Engineer: The target is a bacterial DUF3343 domain-containing protein: MVNDQDYVAIFHSIHRVLRAEQLLKQRQVAFLLIPVPRKLTSDCGLALRIAPANLAAVFAELAGAGLLPPELYQLRGGEYVALDPEALAPSAGTT

The starting nanobody, numbered sequentially like the target, is: QVQLQESGGGSVQPGGSLTLSCAASGYIFSIFAMGWFRQAPGKENEGVAAISHDGSSTTYADSVKGRFTISRDNAKDTVYLRMNSLKPEDTAIYYCASSPYQDWGRGKPQYWGQGTQVTVSS

Predicted complex (target, then binder):
């Protein structure tokens, strides 16, 4: 189940999503592992459900580990809205 | 590209007030915690105030509690620091900062502004 305003990250690889799960648990960043919603794909698989409060932290950790999901959606009023995962990756902020 | 731009700094007499603004661009401001830091001459950088991504939680350094108020407007991608009852000890460069973690006890902020000078003197 995905709550309204929550995000769903899809990795297209069971190995990658399980790696992401392990990393986020190790870093104590909150998320839920869920079946990919059927509205988003006919393929069986796992996705991460991410509350808005945790989204920035999830992407900071995933970007640092090379585990950015190729797809990201937000549930808005019963409809999944596609977002660009690269827009949430930290830019090169060292300058 | 990510930018945090402070404004509203200046010179004021003791007891005066200033409001700092920090305009954010180049990222999704509304999912990041925001904070204000300051650095006085010869001193280390000090956290002043922090606010959660949705504004529901705020924290303050003991030295500014009751005098400073942090707020944010996610529709304008802007965070504010309202400073009242200013003292000479508040003289510093003030920096806006952005963190992906709502718990400011975890690591350093990810993005920093360029700073704005606040001077409190007779």
């Amino acid at each position: 189940m995905v709550n309204d305003q929550d995000y769903v990250a899809i990795f297209h690889s069971i190995h990658r999503v399980l790696r992401a799960e392990q990393l986020l648990k190790q870093r104590q960043v909150a998320f839920l592992l869920i079946p990919v919603p059927r509205k988003l794909t006919s393929d069986c698989g796992l996705a991460l459900r991410i509350a808005p409060a945790n989204l920035a932290a999830v992407f900071a950790e995933l970007a640092g580990a090379g585990l950015l999901p190729p797809e990201l959606y937000q549930l808005r009023g019963g409809e999944y809205v596609a977002l660009d995962p690269e827009a949430l990756a930290p830019s090169a902020g060292t300058t | 590209q990510v930018q945090l731009q402070e404004s509203g700094g200046g010179s004021v007499q003791p007891g005066g007030s200033l409001t700092l603004s920090c305009a954010a661009s180049g990222y999704i401001f509304s999912i990041f915690a925001m904070g204000w830091f300051r650095q006085a001459p010869g001193k280390e950088n000090e956290g002043v105030a922090a606010i959660s991504h949705d504004g529901s939680s705020t924290t303050y350094a003991d030295s500014v509690k009751g005098r400073f108020t942090i707020s944010r407007d996610n529709a304008k991608d802007t965070v504010y620091l309202r400073m009242n009852s200013l003292k000479p000890e508040d003289t510093a460069i003030y920096y806006c900062a952005s963190s992906p973690y709502q718990d400011w006890g975890r690591g350093k902020p990810q993005y920093w502004g360029q700073g704005t000078q606040v001077t409190v003197s007779s």

Analyst: All structures and binding effects here are computed, not measured, and could be mistaken.

Engineer: Round one replaces a binder CDR1 residue, I28T. True or false: it binds about as well as the starting design, our reference?

Analyst: True, as predicted. Threonine keeps isoleucine's contact with target L88 and adds a hydrogen bond to the target's A87 backbone, without evident benefit. I28 stays.

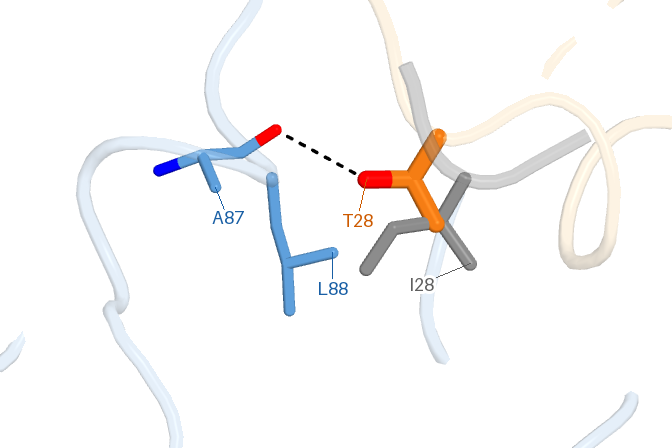
I28T beside target A87 and L88, with old side chains gray, new ones orange and target residues blue. Throughout, dashed lines are the polar contacts of just the one model drawn; the text follows the consensus of the predictions, so the two can differ.

Engineer: Rate P100L with Y111S, both in CDR3.

Analyst: Very harmful, most likely; no reliable binding pose emerges. Binder P100 rests against target A56 and A60 and shares a backbone hydrogen bond with A57, while binder Y111 hydrogen-bonds to the target's S91 backbone. Losing either the rigid proline or tyrosine's reach could matter.

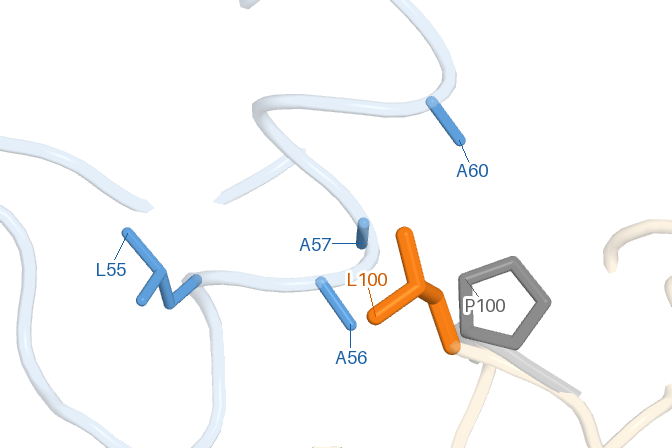
P100L overlaid on the reference pose, near target A56, A57 and A60.

Engineer: Do I31F and Q102V improve recognition?

Analyst: No, predicted recognition worsens sharply, with no dependable pose. Binder I31 nestles against target L55, A56 and L88, where phenylalanine may be too bulky. Binder Q102 only grazes target A53, but its replacement could contribute.

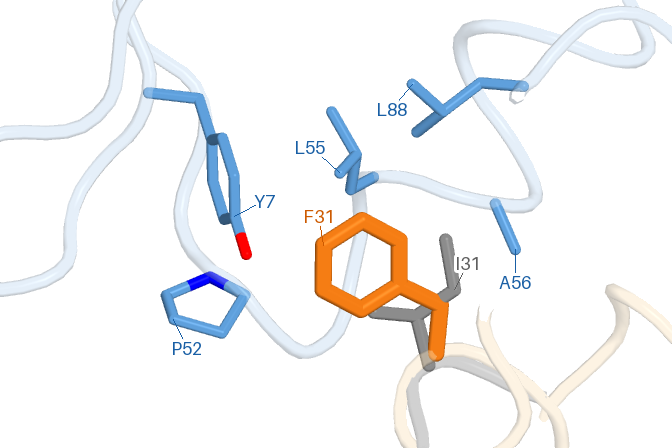
I31F overlaid near target L55, A56 and L88.

Engineer: If built, would I31P with F32Y beat the reference?

Analyst: Most likely, yes, so both carry forward. Binder P31 keeps target L55 and A56 but gives up L88. Binder Y32 still meets target A56, and its new hydroxyl can bond to the L88 backbone. Binder I28 gains a backbone hydrogen bond with target A87, and binder V2 and Y27 take over from Q110 against target P90. Proline may stiffen CDR1 helpfully, though the replacements share the credit.

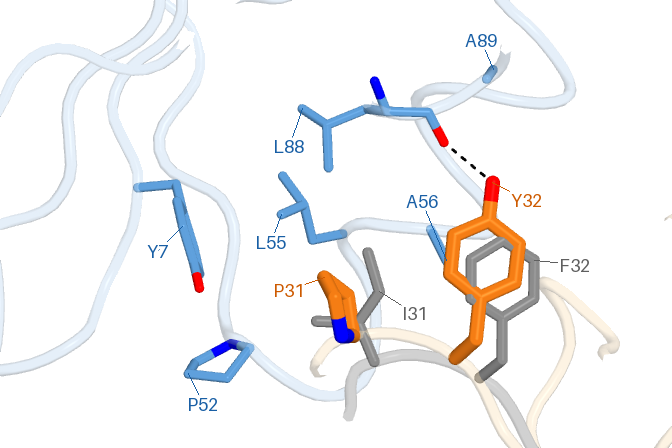
I31P and F32Y with target L55, A56 and L88.

Engineer: True or false: P100T with Q102I binds about as well as this new reference?

Analyst: False; predicted binding is far worse, and the pose is uncertain. Threonine lacks the ring that binder P100 sets against target A56 and A60. That seems a likelier cause than losing binder Q102's marginal contact, but neither is isolated.

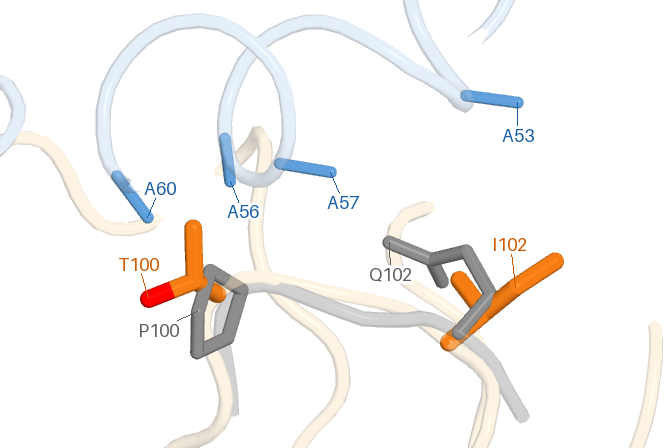
P100T and Q102I overlaid near target A53, A56, A57 and A60.

Engineer: How would you rate G26W with Q110D?

Analyst: Strongly harmful in the prediction, with no convincing placement. Binder G26 and Q110 both merely skim target P90, so lost contacts explain little. Tryptophan might strain CDR1, or aspartate's charge might suit this nonpolar patch poorly.

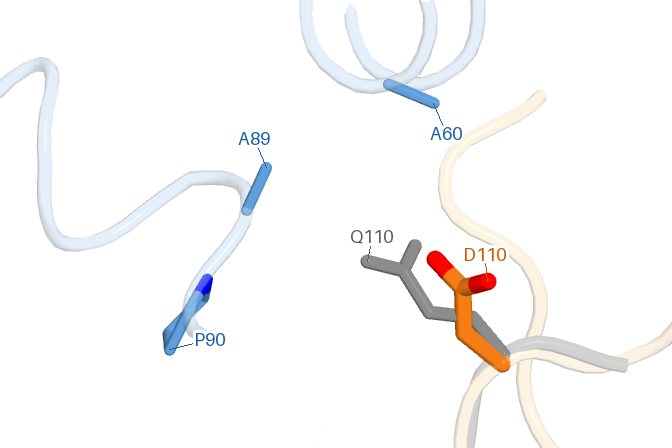
Q110D overlaid near target A60, A89 and P90.

Engineer: Does Y27L improve recognition?

Analyst: No, it is predicted to be much poorer, without a trustworthy pose. Binder Y27 lies against target P90. Aromatic rings stack well on proline, and leucine may not supply that fit or the same support for CDR1.

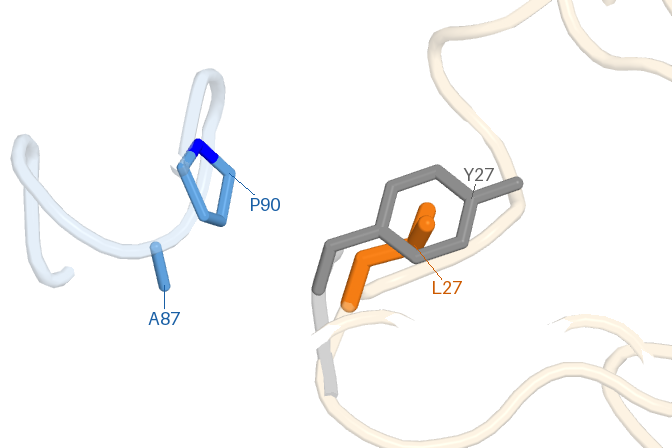
Y27L overlaid near target A87 and P90.

Engineer: Would I28T with P31I outdo the reference?

Analyst: Probably not; it would fall short. Binder T28 still touches target L88 and bonds to the A87 backbone, and binder I31 covers target L55 and A56 as proline does. However, binder Y27 leaves target P90, and binder Y32 and Y111 lose hydrogen bonds to the backbone at target L88 and P90. Since I28T is neutral earlier, I suspect the missing proline.

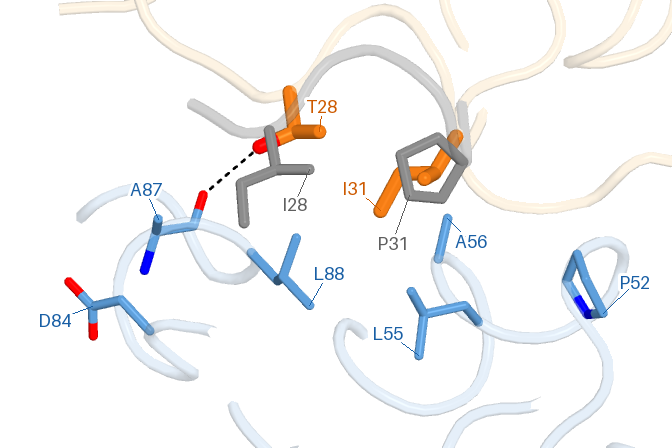
P31I and I28T with target L55, A56, A87 and L88.

Engineer: Claim: P31I with Y101F matches the reference. True or false?

Analyst: False; modelled binding is far weaker, with no settled pose. Binder Y101 contacts target A57 and hydrogen-bonds to E61, a bond phenylalanine cannot make. That may compound any cost of removing binder P31.

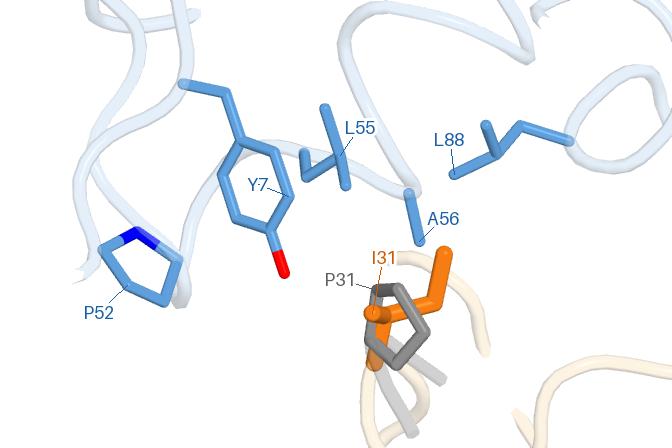
P31I with target L55, A56 and L88.

Engineer: Rate Y27F with R106G.

Analyst: Very damaging, most likely, and no pose is reliable. Binder R106 hydrogen-bonds to the backbone of target R27, despite their like charges, and forms a salt bridge with target E61. Glycine can replace neither side-chain interaction. Binder F27 retains a ring for target P90, so I suspect the arginine's loss more.

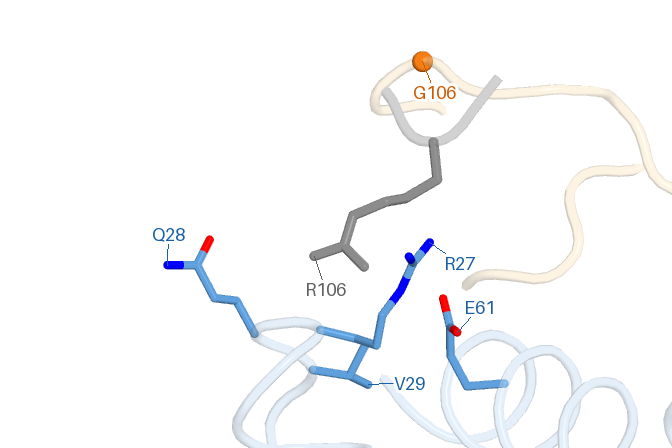
R106G overlaid near target R27 and E61.

Engineer: Do I28V and H53F, the latter in CDR2, improve recognition?

Analyst: Yes, predicted recognition improves, and both join the reference. Binder V28 still contacts target A87 and L88, without the backbone hydrogen bond. Binder F53 covers target P52 and A53 as histidine does, and its less polar ring may suit them better. Binder V2 and Y27 leave target P90, and binder Y32 loses its hydrogen bond, so the contacts alone don't explain the gain.

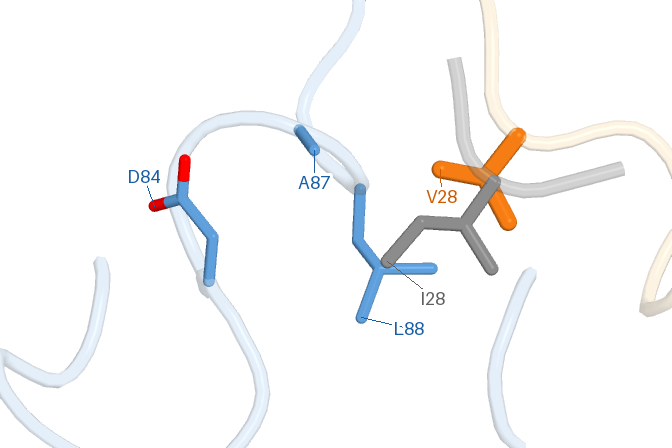
I28V beside target A87 and L88.

Engineer: Would F53I with Y101H beat that reference?

Analyst: Probably not; it would fall far short, with no credible pose. Isoleucine removes the flat face over target P52 and A53, while histidine may be too short to reach target E61 as binder Y101 does.

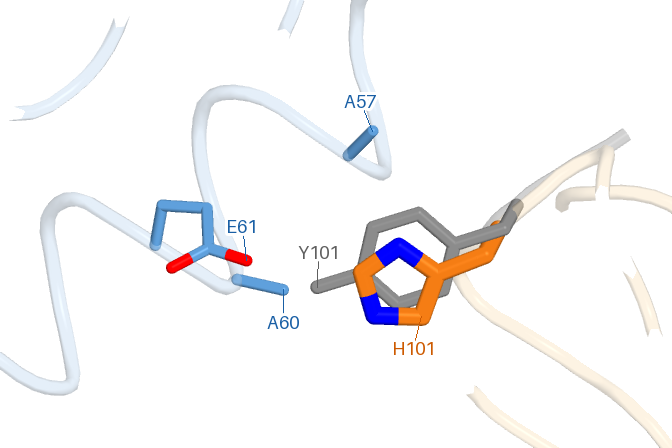
Y101H overlaid near target A57, A60 and E61.

Engineer: True or false: Y32S with F53Y binds about equally?

Analyst: False; binding is predicted to drop steeply, and placement is doubtful. Serine removes binder Y32's ring from target A56, and tyrosine adds a hydroxyl near nonpolar target P52 and A53. Either could be responsible.

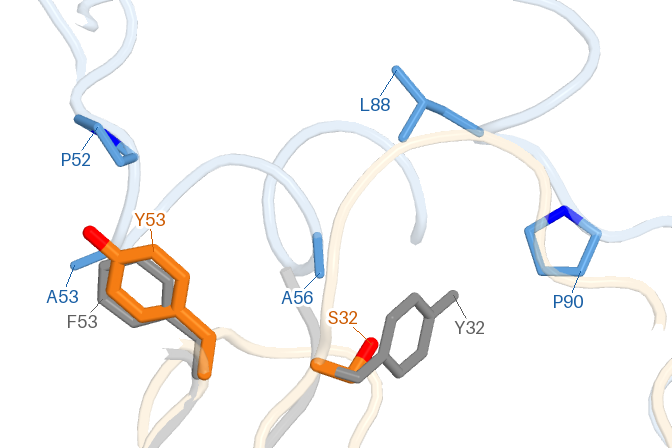
F53Y and Y32S overlaid near target P52, A53 and A56.

Engineer: What is your rating for F53V with R106S?

Analyst: Severely harmful, most likely, with no firm pose. Valine offers target P52 and A53 less surface, and serine is probably too short for binder R106's bond to the target's R27 backbone.

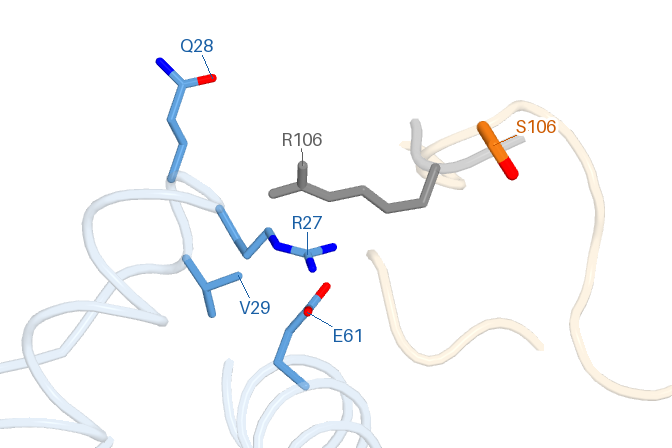
R106S with target R27 and E61.

Engineer: Do V28A and Q102I improve recognition?

Analyst: No, computed recognition is much worse, without a dependable pose. Alanine trims the binder's cover of target A87 and L88. Binder Q102 hardly meets target A53, yet its replacement might disturb CDR3.

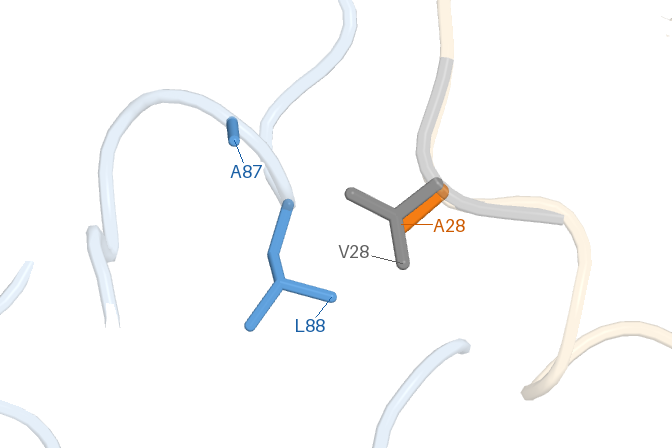
V28A overlaid near target A87 and L88.

Engineer: If built, would F53L with Y101W come out ahead?

Analyst: Probably not; it would trail badly, and its pose is unresolved. Leucine loses the ring against target P52 and A53. Tryptophan is bulkier against target A57 and lacks tyrosine's hydroxyl for E61.

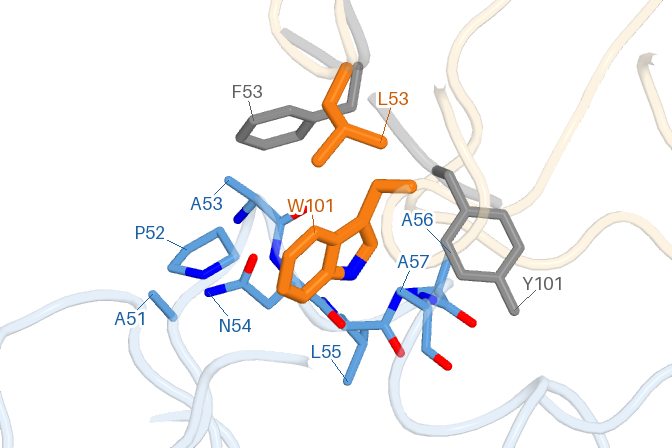
Y101W and F53L overlaid near target P52, A53 and A57.

Engineer: Claim: Q110M and the reference bind about equally. True or false?

Analyst: False; the variant is predicted to bind better and becomes the reference. Binder Q110 only brushes target P90 and T94, whereas methionine settles against P90. A flexible, nonpolar side chain plausibly suits that ring better than an amide, and this replacement acts alone.

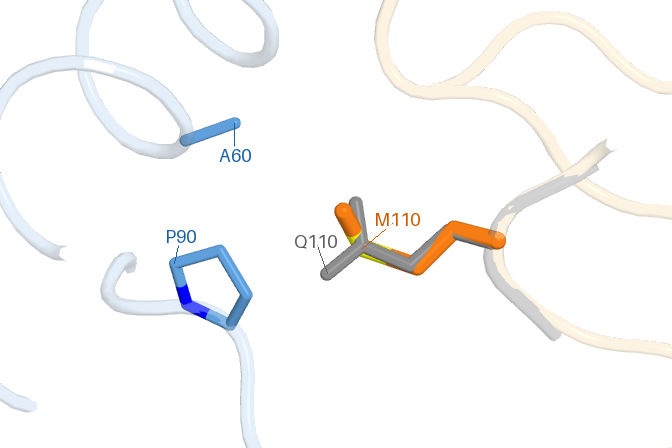
Q110M beside target A60 and P90.

Engineer: Rate Y111L.

Analyst: Very harmful, most likely. Binder Y111's hydrogen bond to the target's S91 backbone disappears, and leucine only grazes target T94. Binder V2 and Y27 regain target P90, and binder V28 gains a backbone bond with target A87, but these don't compensate. Tyrosine appears to anchor this target loop.

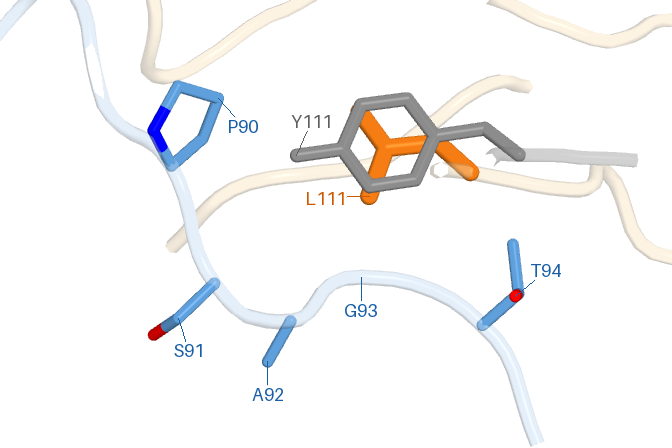
Y111L with target P90, S91 and T94.

Engineer: Do F53V and Q102M improve recognition?

Analyst: No, predicted recognition falls sharply, with no reliable pose. Valine again removes the binder's ring from target P52 and A53, while methionine replaces binder Q102's amide near target A53. Their effects can't be separated.

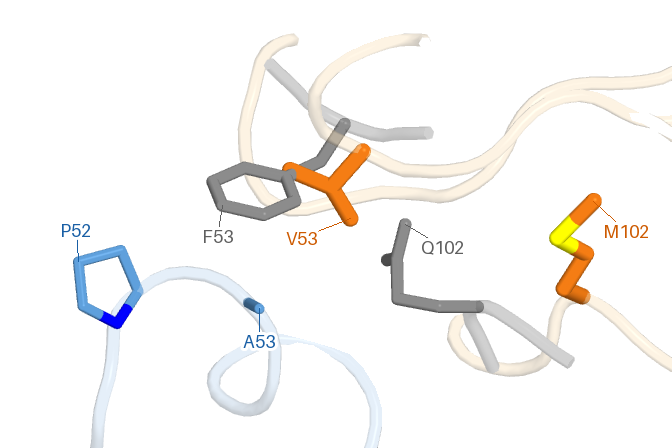
F53V and Q102M overlaid near target P52 and A53.

Engineer: Which design is best overall, and what does this target want?

Analyst: The best carries I28V, I31P, F32Y, H53F and Q110M, and is predicted to bind far better than the start, with a confidently modelled interface: QVQLQESGGGSVQPGGSLTLSCAASGYVFSPYAMGWFRQAPGKENEGVAAISFDGSSTTYADSVKGRFTISRDNAKDTVYLRMNSLKPEDTAIYYCASSPYQDWGRGKPMYWGQGTQVTVSS

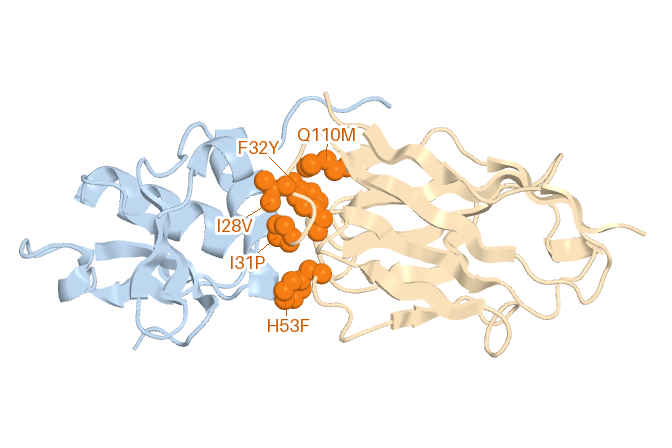
The final complex, with the target pale blue, the binder pale orange and changed side chains as orange spheres.

The predictions favor close nonpolar contact with the target's alanines, leucines and prolines. That means binder V28 against target A87 and L88, compact binder P31 against target L55 and A56, and aromatic binder Y32 against target A56. They also favor binder F53 over target P52 and A53, binder P100 against target A56 and A60, and binder M110 on target P90.

Long polar side chains in CDR3 supply the anchors: binder Y101 to target E61, binder R106 to target E61 and the R27 backbone, and binder Y111 to the target's S91 backbone.

The clearest things to avoid are leucine at binder position 27 or 111, each very costly alone in the predictions. Replacing binder P100, Y101, Q102 or R106, or moving away from F53, also fares badly, though that evidence comes only from paired replacements.